Engineer: The target is UPF0102 protein CBP51_19375 from Gammaproteobacteria, though the sequence may be only one domain of it. The binder is a 71-residue minibinder.
Target sequence: MHRNKDAAPPPPATSQSSGNPLIDTIAIGAAAEAQAEAFLIQQGLVTRTRNYRCKLGEIDLIMLHKKPGGSAAEATLVFVEVRLRTNKRFAPAVETVDYRKQQKIIKTAMRFLQEQKLYDKVRCRFDVIALDQTGTAPPIQWIQNAFGT
Starting binder sequence: DKKLEKEIAKEILRVGEKIKVLPPEIKKNFIKLLAILYKAPKKNGFKNKELLKKVIEMLKKMAKEIEKLAQ

Predicted complex (target, then binder):
Amino acid sequence: MHRNKDAAPPPPATSQSSGNPLIDTIAIGAAAEAQAEAFLIQQGLVTRTRNYRCKLGEIDLIMLHKKPGGSAAEATLVFVEVRLRTNKRFAPAVETVDYRKQQKIIKTAMRFLQEQKLYDKVRCRFDVIALDQTGTAPPIQWIQNAFGT
Amino acid sequence: DKKLEKEIAKEILRVGEKIKVLPPEIKKNFIKLLAILYKAPKKNGFKNKELLKKVIEMLKKMAKEIEKLAQ
């Protein structure tokens, strides 16, 4: 398990093993992202990239949204932040992503557009998918255009 | 294959709708399965039709077990 990445034992670490709460939290987060992707696929979006990372930050999902019969010029590249609420003390899932996180996502999205040679060539938006596993709200909320530049 | 990806998405949502009422063992396996699929490199995990078919079968089995418990 020796890696030079920060994927070493979880920060604020307890000993790892099956049943480690921090490792279960990481797996729960990845499962939430998979559920968000599944939801968006059922809405007609197509996955472009999962877990895009660069020096500027990371983006959970990058999806392509085209209306049936629409031209490529009407397609929108959707940068998705996935949020999971697993306990009731957390505020409602409709809370916006904080400003610092928004700026990281925006910078990372610009990097992606430059890499793909899409800068200024495609419509973009930033969405939030909120998953609520507390049982007090709809299980999945899709907040389109949740934040912008 | 795009058809298989849509089928997996459907099954993930079916099981995920019942996440709160899943038996602990099934919930743990569902979470582990999704984490493996989502973290797998695009090249290896999402292009292997045999793996995708096995995942679909596992998700359908989980859904049937949930239905039995809800009776």
What does the site look like?

Analyst: It is mostly helix, with a shallow face of small residues: target Ala27, Ala30, Ala31, Ala34 and Ala38, with Ile41 nearby. Acidic Asp24, Glu33 and Glu37 border it, while Val46, Thr47 and Arg50 lie on strands and Asn51 and Gln133 in loops. Structures and outcomes alike are computed here, not measured, so real binding remains unknown.

Engineer: The starting design is the first incumbent. What happens with glycine in place of Ala35 and glutamate in place of Ala40, both on the binder's second helix?

Analyst: That variant is predicted to be badly damaging, so the incumbent stays. Ala35 sits against target Ala27; glycine has only a faint contact with Ala30. Residue 40 is clear of the target before and after. Losing the methyl group may hurt, but the pair doesn't show which mutation is responsible.

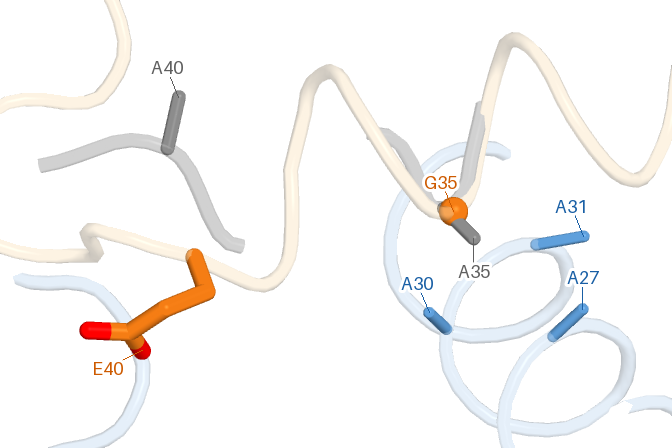
Glycine in place of Ala35 and glutamate in place of Ala40, with the old side chains gray, the new ones orange, and target Ala27, Ala30 and Ala31 blue. These views use one predicted model apiece and draw its polar contacts as dashes; the description keeps to bonds found in a majority of the models.

Engineer: Next, arginine in place of Lys27 and isoleucine in place of Leu34, again on helix 2?

Analyst: It is far inferior by the score, and nothing carries forward. Leu34 nestles against target Ala31, Ala34 and Gln35, whereas Lys27 has no lasting contact. The variant's pose is too uncertain to read new contacts from. Isoleucine is as greasy as leucine but shaped differently, which may matter here; the arginine can't be ruled out as the cause.

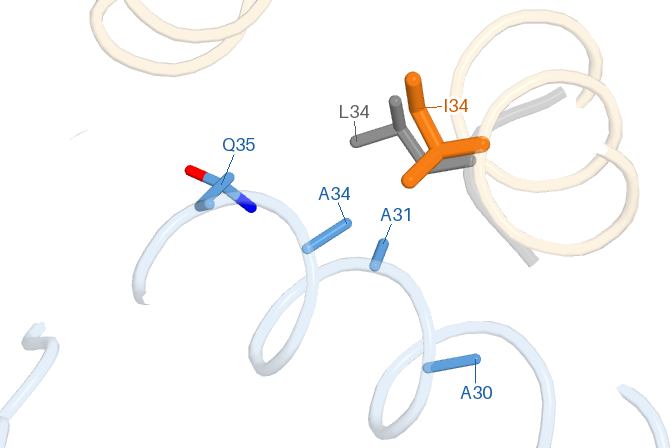
Isoleucine in place of Leu34, near target Ala30, Ala31, Ala34 and Gln35.

Engineer: What about isoleucine in place of Gly16 on helix 1, together with leucine in place of Ile31 on helix 2?

Analyst: This one is computed to be favorable, a plain gain, and both mutations enter the incumbent. Gly16 only grazes target Gln35, while Ile16 rests firmly against it. Leu31 keeps Ala31 but gives up Ala27 and Ile28. The pose also shifts: binder Lys28 and Lys32 now form salt bridges with target Asp24, while Lys6 loses its backbone hydrogen bond to Gln42. The added greasy surface and new charge pairs probably help, but credit can't be divided between the two mutations.

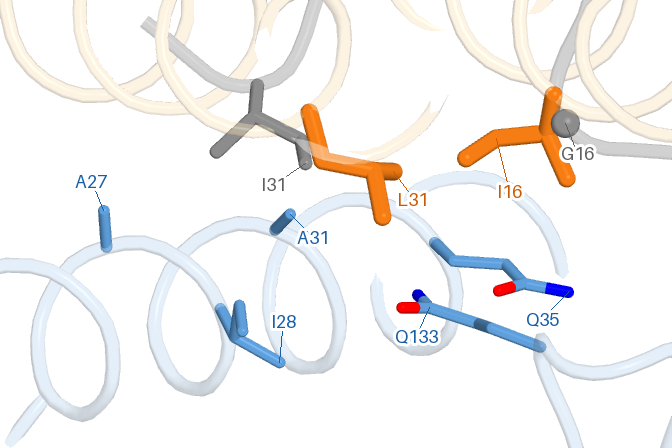
Leucine in place of Ile31 and isoleucine in place of Gly16, near target Ala27, Ile28, Ala31, Gln35 and Gln133.

Engineer: With Ile16 and Leu31 in place, how does histidine in place of Lys27 do?

Analyst: It is predicted to be severely damaging, and Lys27 stays. Yet the contacts hardly change: lysine skims target Gln133 and Thr134, and histidine skims Thr134 alone. Lys6 even regains its backbone hydrogen bond to Gln42. Nothing in these contacts explains so large a drop.

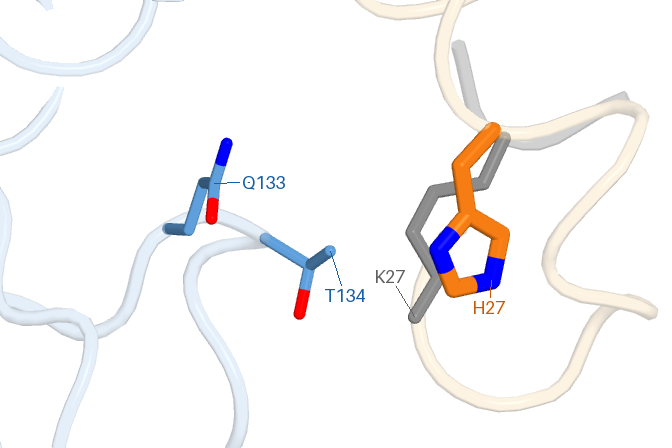
Histidine in place of Lys27, near target Gln133 and Thr134.

Engineer: And leucine in place of Phe46, in the binder's loop after helix 2?

Analyst: It is tolerated, with a score about level with the incumbent, which is kept. Phe46 lies against target Arg50; Leu46 reaches nothing on the target. Lys6 again regains its bond to Gln42. The aromatic contact with Arg50 probably contributes little in this model.

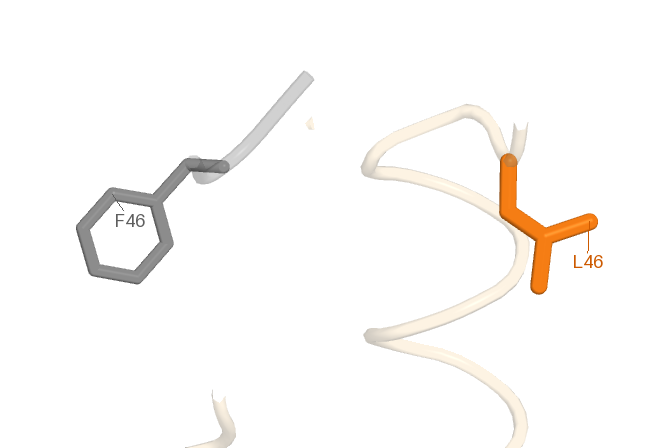
Leucine in place of Phe46, with the old binder laid onto the new pose and no target residue close enough to be drawn.

Engineer: Tryptophan in place of Ile36, on helix 2?

Analyst: By the score it is far inferior, so Ile36 remains. That isoleucine has no lasting target contact, and the variant yields no trustworthy pose. Tryptophan is much larger, so it may disturb the binder's own packing, though the target contacts can't confirm that.

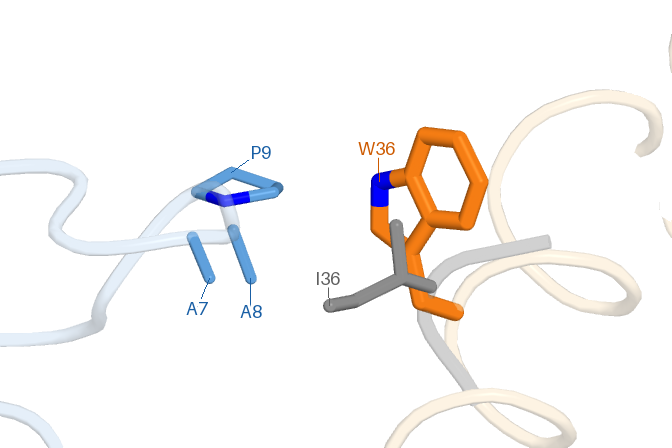
Tryptophan in place of Ile36, laid onto the earlier design's pose, near target Ala7, Ala8 and Pro9.

Engineer: Now glutamine in place of Tyr38, also on helix 2?

Analyst: The variant is predicted to be strongly damaging, and the incumbent keeps its tyrosine. Tyr38 lies against target Glu33, Ala34, Glu37 and Arg50 and hydrogen-bonds to Glu37. Glutamine is polar but has no aromatic ring, which may be what is missed. Its pose is too unsure to show what replaces those contacts.

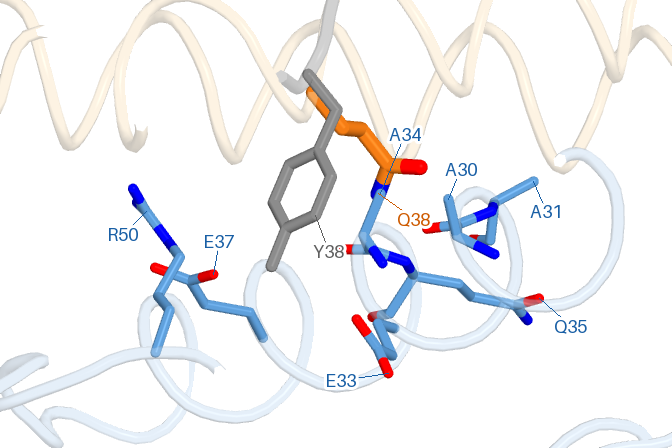
Glutamine in place of Tyr38, laid onto the earlier design's pose, near target Ala30, Ala31, Glu33, Ala34, Gln35, Glu37 and Arg50.

Engineer: Phenylalanine in place of Lys2 on helix 1, plus aspartate in place of Phe46 in the loop?

Analyst: Together they are computed to be highly unfavorable, and neither is adopted. Lys2 lightly brushes target Val46 and Thr47, and Phe46 covers Arg50. Aspartate would bring a charge opposite to that of Arg50, so simple charge matching doesn't account for the loss. With no dependable pose, the contacts can't say which mutation does the harm.

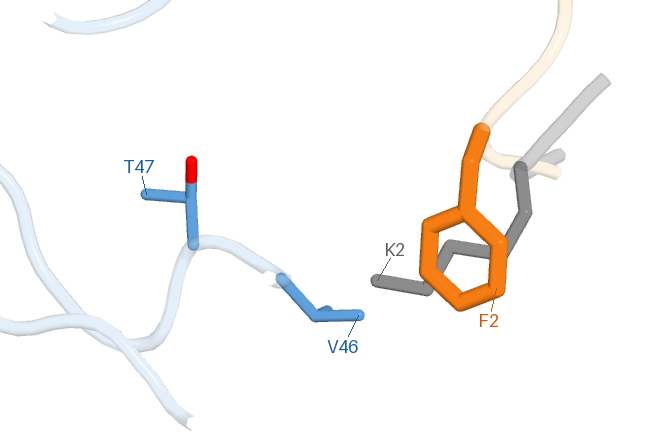
Phenylalanine in place of Lys2, laid onto the earlier design's pose, near target Val46 and Thr47.

Engineer: Back to Tyr38: what does phenylalanine do there?

Analyst: It too is far inferior by the score, and the tyrosine stays. This is a clean test, because phenylalanine keeps the ring and removes only the hydroxyl. The likely cost is the hydrogen bond to target Glu37, although the variant's pose is not reliable enough to show its contacts.

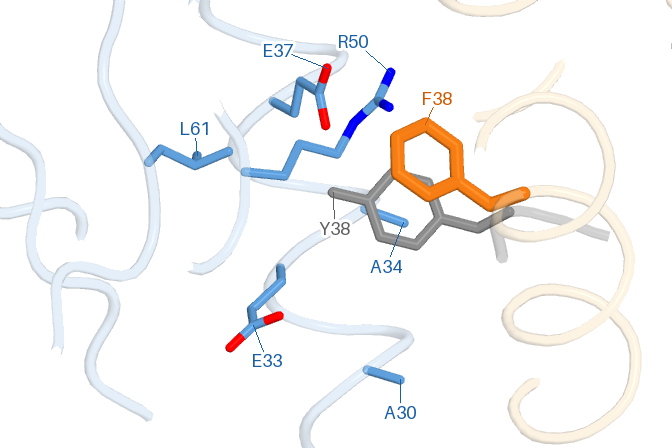
Phenylalanine in place of Tyr38, near target Ala30, Glu33, Ala34, Glu37, Arg50 and Leu61.

Engineer: Arginine in place of both Lys2 on helix 1 and Lys42 on helix 2?

Analyst: The pair is predicted to be tolerated, neither gaining nor losing noticeably, so the incumbent stands. Arg2 makes a fuller contact with target Val46. Arg42 keeps lysine's contact with Arg50 and its hydrogen bond to Asn51, despite the like charge of Arg50 close by. Both swaps preserve positive charge, which probably explains the small effect.

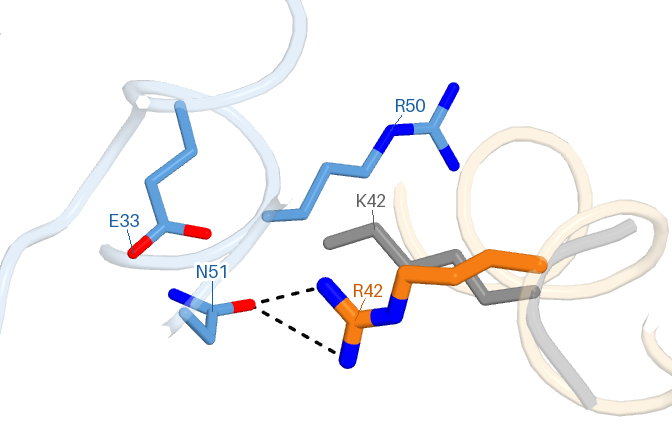
Arginine in place of Lys42, near target Glu33, Arg50 and Asn51.

Engineer: If residue 38 needs a ring, how does tryptophan in place of Tyr38 fare?

Analyst: It is computed to be very unfavorable, and Tyr38 is retained. Tryptophan is aromatic but larger, and it lacks tyrosine's hydroxyl. With glutamine and phenylalanine also failing, the site seems to need the ring and hydroxyl together. No confident new contacts are available to test that.

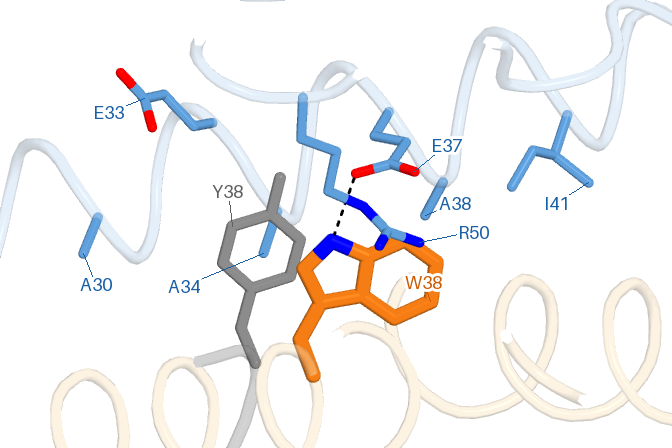
Tryptophan in place of Tyr38, near target Ala30, Glu33, Ala34, Glu37, Ala38, Ile41 and Arg50.

Engineer: Tyrosine in place of Lys10 on helix 1, with threonine in place of Leu31 on helix 2?

Analyst: The score puts it far below the incumbent, which is unchanged. Leu31 sits on target Ala31, while Lys10 makes only a glancing contact with Gln42. Threonine is smaller and more polar, a likely poor match for an alanine surface. Still, the tyrosine came with it, and the pose is unreliable.

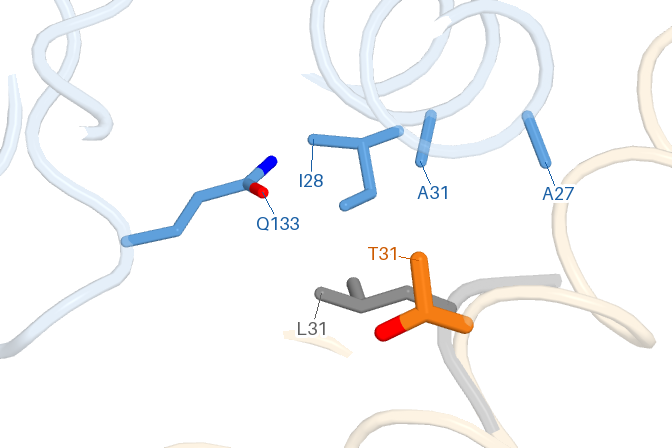
Threonine in place of Leu31, laid onto the earlier design's pose, near target Ala27, Ile28, Ala31 and Gln133.

Engineer: Serine in place of Lys27?

Analyst: The variant is superior by the score, a plain gain, and Ser27 joins the incumbent. Serine gives up lysine's slight contacts with target Gln133 and Thr134. Elsewhere, Lys6 regains its backbone hydrogen bond to Gln42, and Lys39 settles against Ala30. Those gains may help, but the Lys6 bond also returned with the damaging histidine, so it can't be the whole explanation.

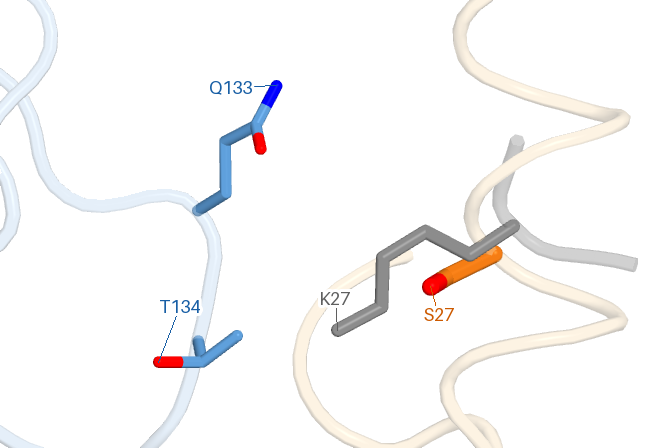
Serine in place of Lys27, near target Gln133 and Thr134.

Engineer: On that background, methionine in place of Ile19 on helix 1 and glycine in place of Ala35 on helix 2?

Analyst: They are predicted to be damaging, though less drastically than many others, and the incumbent holds. Residue 19 never reaches the target. Gly35 keeps only weak contact with target Ala27, Ala30 and Ala31. Tyr38 gains contacts with Ala30 and Arg50, but Lys42 loses its salt bridge with Glu33 and its contact with Arg50. The lost charge pair may contribute; the two mutations remain unseparated.

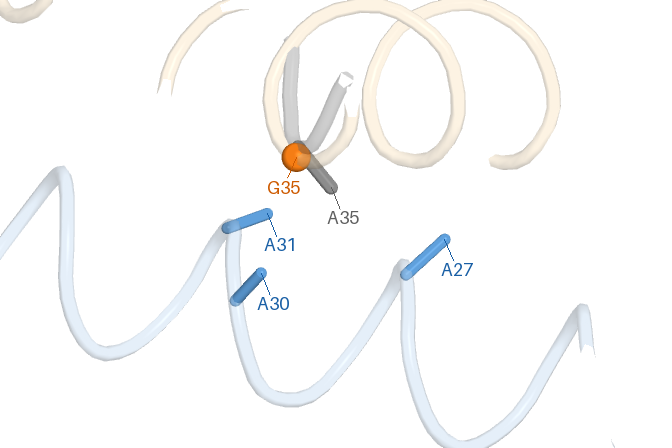
Glycine in place of Ala35, with the old binder laid onto the new pose, near target Ala27, Ala30 and Ala31.

Engineer: Glutamate in place of Arg14 on helix 1, with arginine in place of Ser27 on helix 2?

Analyst: This is plainly inferior by the score, so neither is kept. Arg27 does gain contacts: its side chain hydrogen-bonds to the backbone of target Gln133 and lies against Thr134. Meanwhile Glu5 loses its salt bridge with Arg50, and Ile12 loses Ala34. Those losses may outweigh the gains. Residue 14 is away from the target in both forms, so its role is unclear.

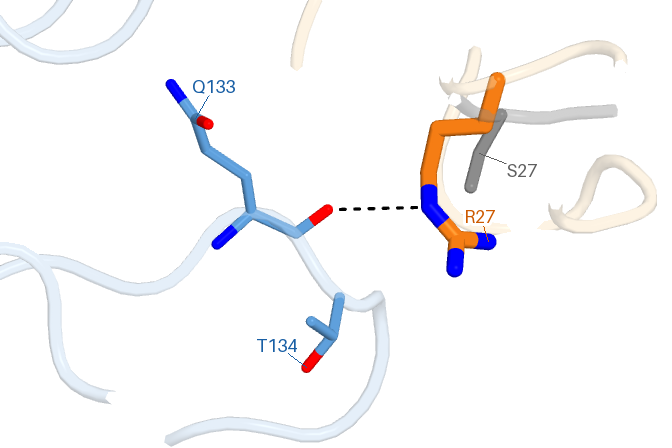
Arginine in place of Ser27, near target Gln133 and Thr134.

Engineer: The same arginine in place of Ser27, now with glutamate in place of Met58 on helix 3?

Analyst: It is computed to be neutral, level with the incumbent, which stays. Arg27 hydrogen-bonds to the backbone of target Thr134 and lies against that residue, while Lys39 loses Ala30. Residue 58 doesn't contact the target either way. The new contact and the lost one may roughly cancel. Arginine at 27 is evidently not ruinous in itself, unless Glu58 compensates for it.

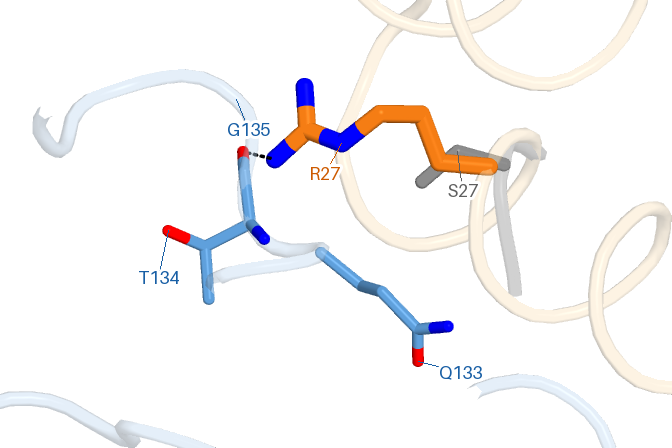
Arginine in place of Ser27, near target Gln133, Thr134 and Gly135.

Engineer: Methionine in place of Asp1 at the start of the chain, and asparagine in place of Ile16 on helix 1?

Analyst: The combination is predicted to be greatly damaging, and Ile16 stays. It rests against target Gln35, while Asp1 has no lasting contact. Asparagine is more polar and offers less greasy surface, a plausible cause. Without a sound pose or a separate test of Met1, that stays a suspicion.

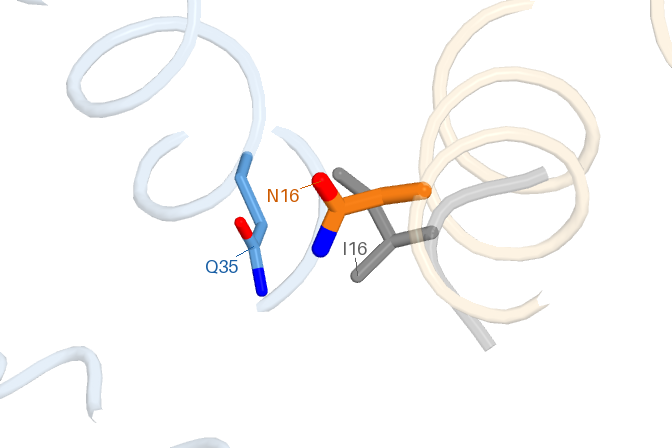
Asparagine in place of Ile16, near target Gln35.

Engineer: Finally, methionine in place of Ala9, on helix 1?

Analyst: It is far inferior by the score, and Ala9 is kept. Alanine fits against target Ala38 and Ile41. Methionine is much bulkier, so there is probably too little room for it, though the uncertain pose can't show a clash.

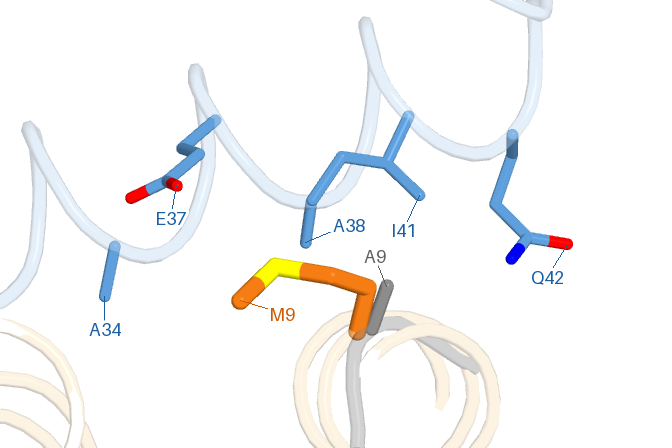
Methionine in place of Ala9, laid onto the earlier design's pose, near target Ala34, Glu37, Ala38, Ile41 and Gln42.

Engineer: So which design is best overall?

Analyst: The incumbent carrying Ile16, Leu31 and Ser27, which is predicted to be far superior to the starting design.
Best binder sequence: DKKLEKEIAKEILRVIEKIKVLPPEISKNFLKLLAILYKAPKKNGFKNKELLKKVIEMLKKMAKEIEKLAQ

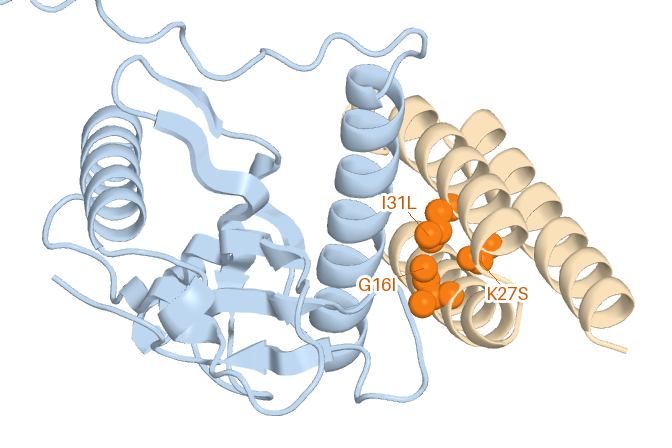
The whole final complex, with the target pale blue, the binder pale orange, and the side chains that differ from the start shown as orange spheres.

Engineer: What does this target want from a binder?

Analyst: The predictions favor two helices laid closely over the target's alanine face. On helix 1, position 9 wants a small alanine; methionine alone is heavily penalized. Ile12 and Leu13 supply greasy contact with Ala34, Ala38 and Phe39, though neither is tested by mutation. Position 16 appears to suit isoleucine better than glycine or asparagine, but both comparisons include a second mutation.

On helix 2, Tyr38 is the clearest requirement: glutamine, phenylalanine and tryptophan all fail, so keep both its ring and its hydroxyl near Glu37. Leucine at 31 and 34 and alanine at 35 look worth keeping, with the caution that their changes were always paired. Position 27 favors serine over lysine, strongly disfavors histidine, and seems to accept arginine in one pairing.

Around the rim, positive charge suits the acidic residues: Lys32 pairs with Asp24 and Lys42 with Glu33, and arginine at 42 appears tolerated. Position 46 is forgiving of leucine. What to avoid is bulk at position 9, any replacement of Tyr38, and tryptophan at 36, which is harmful even without touching the target.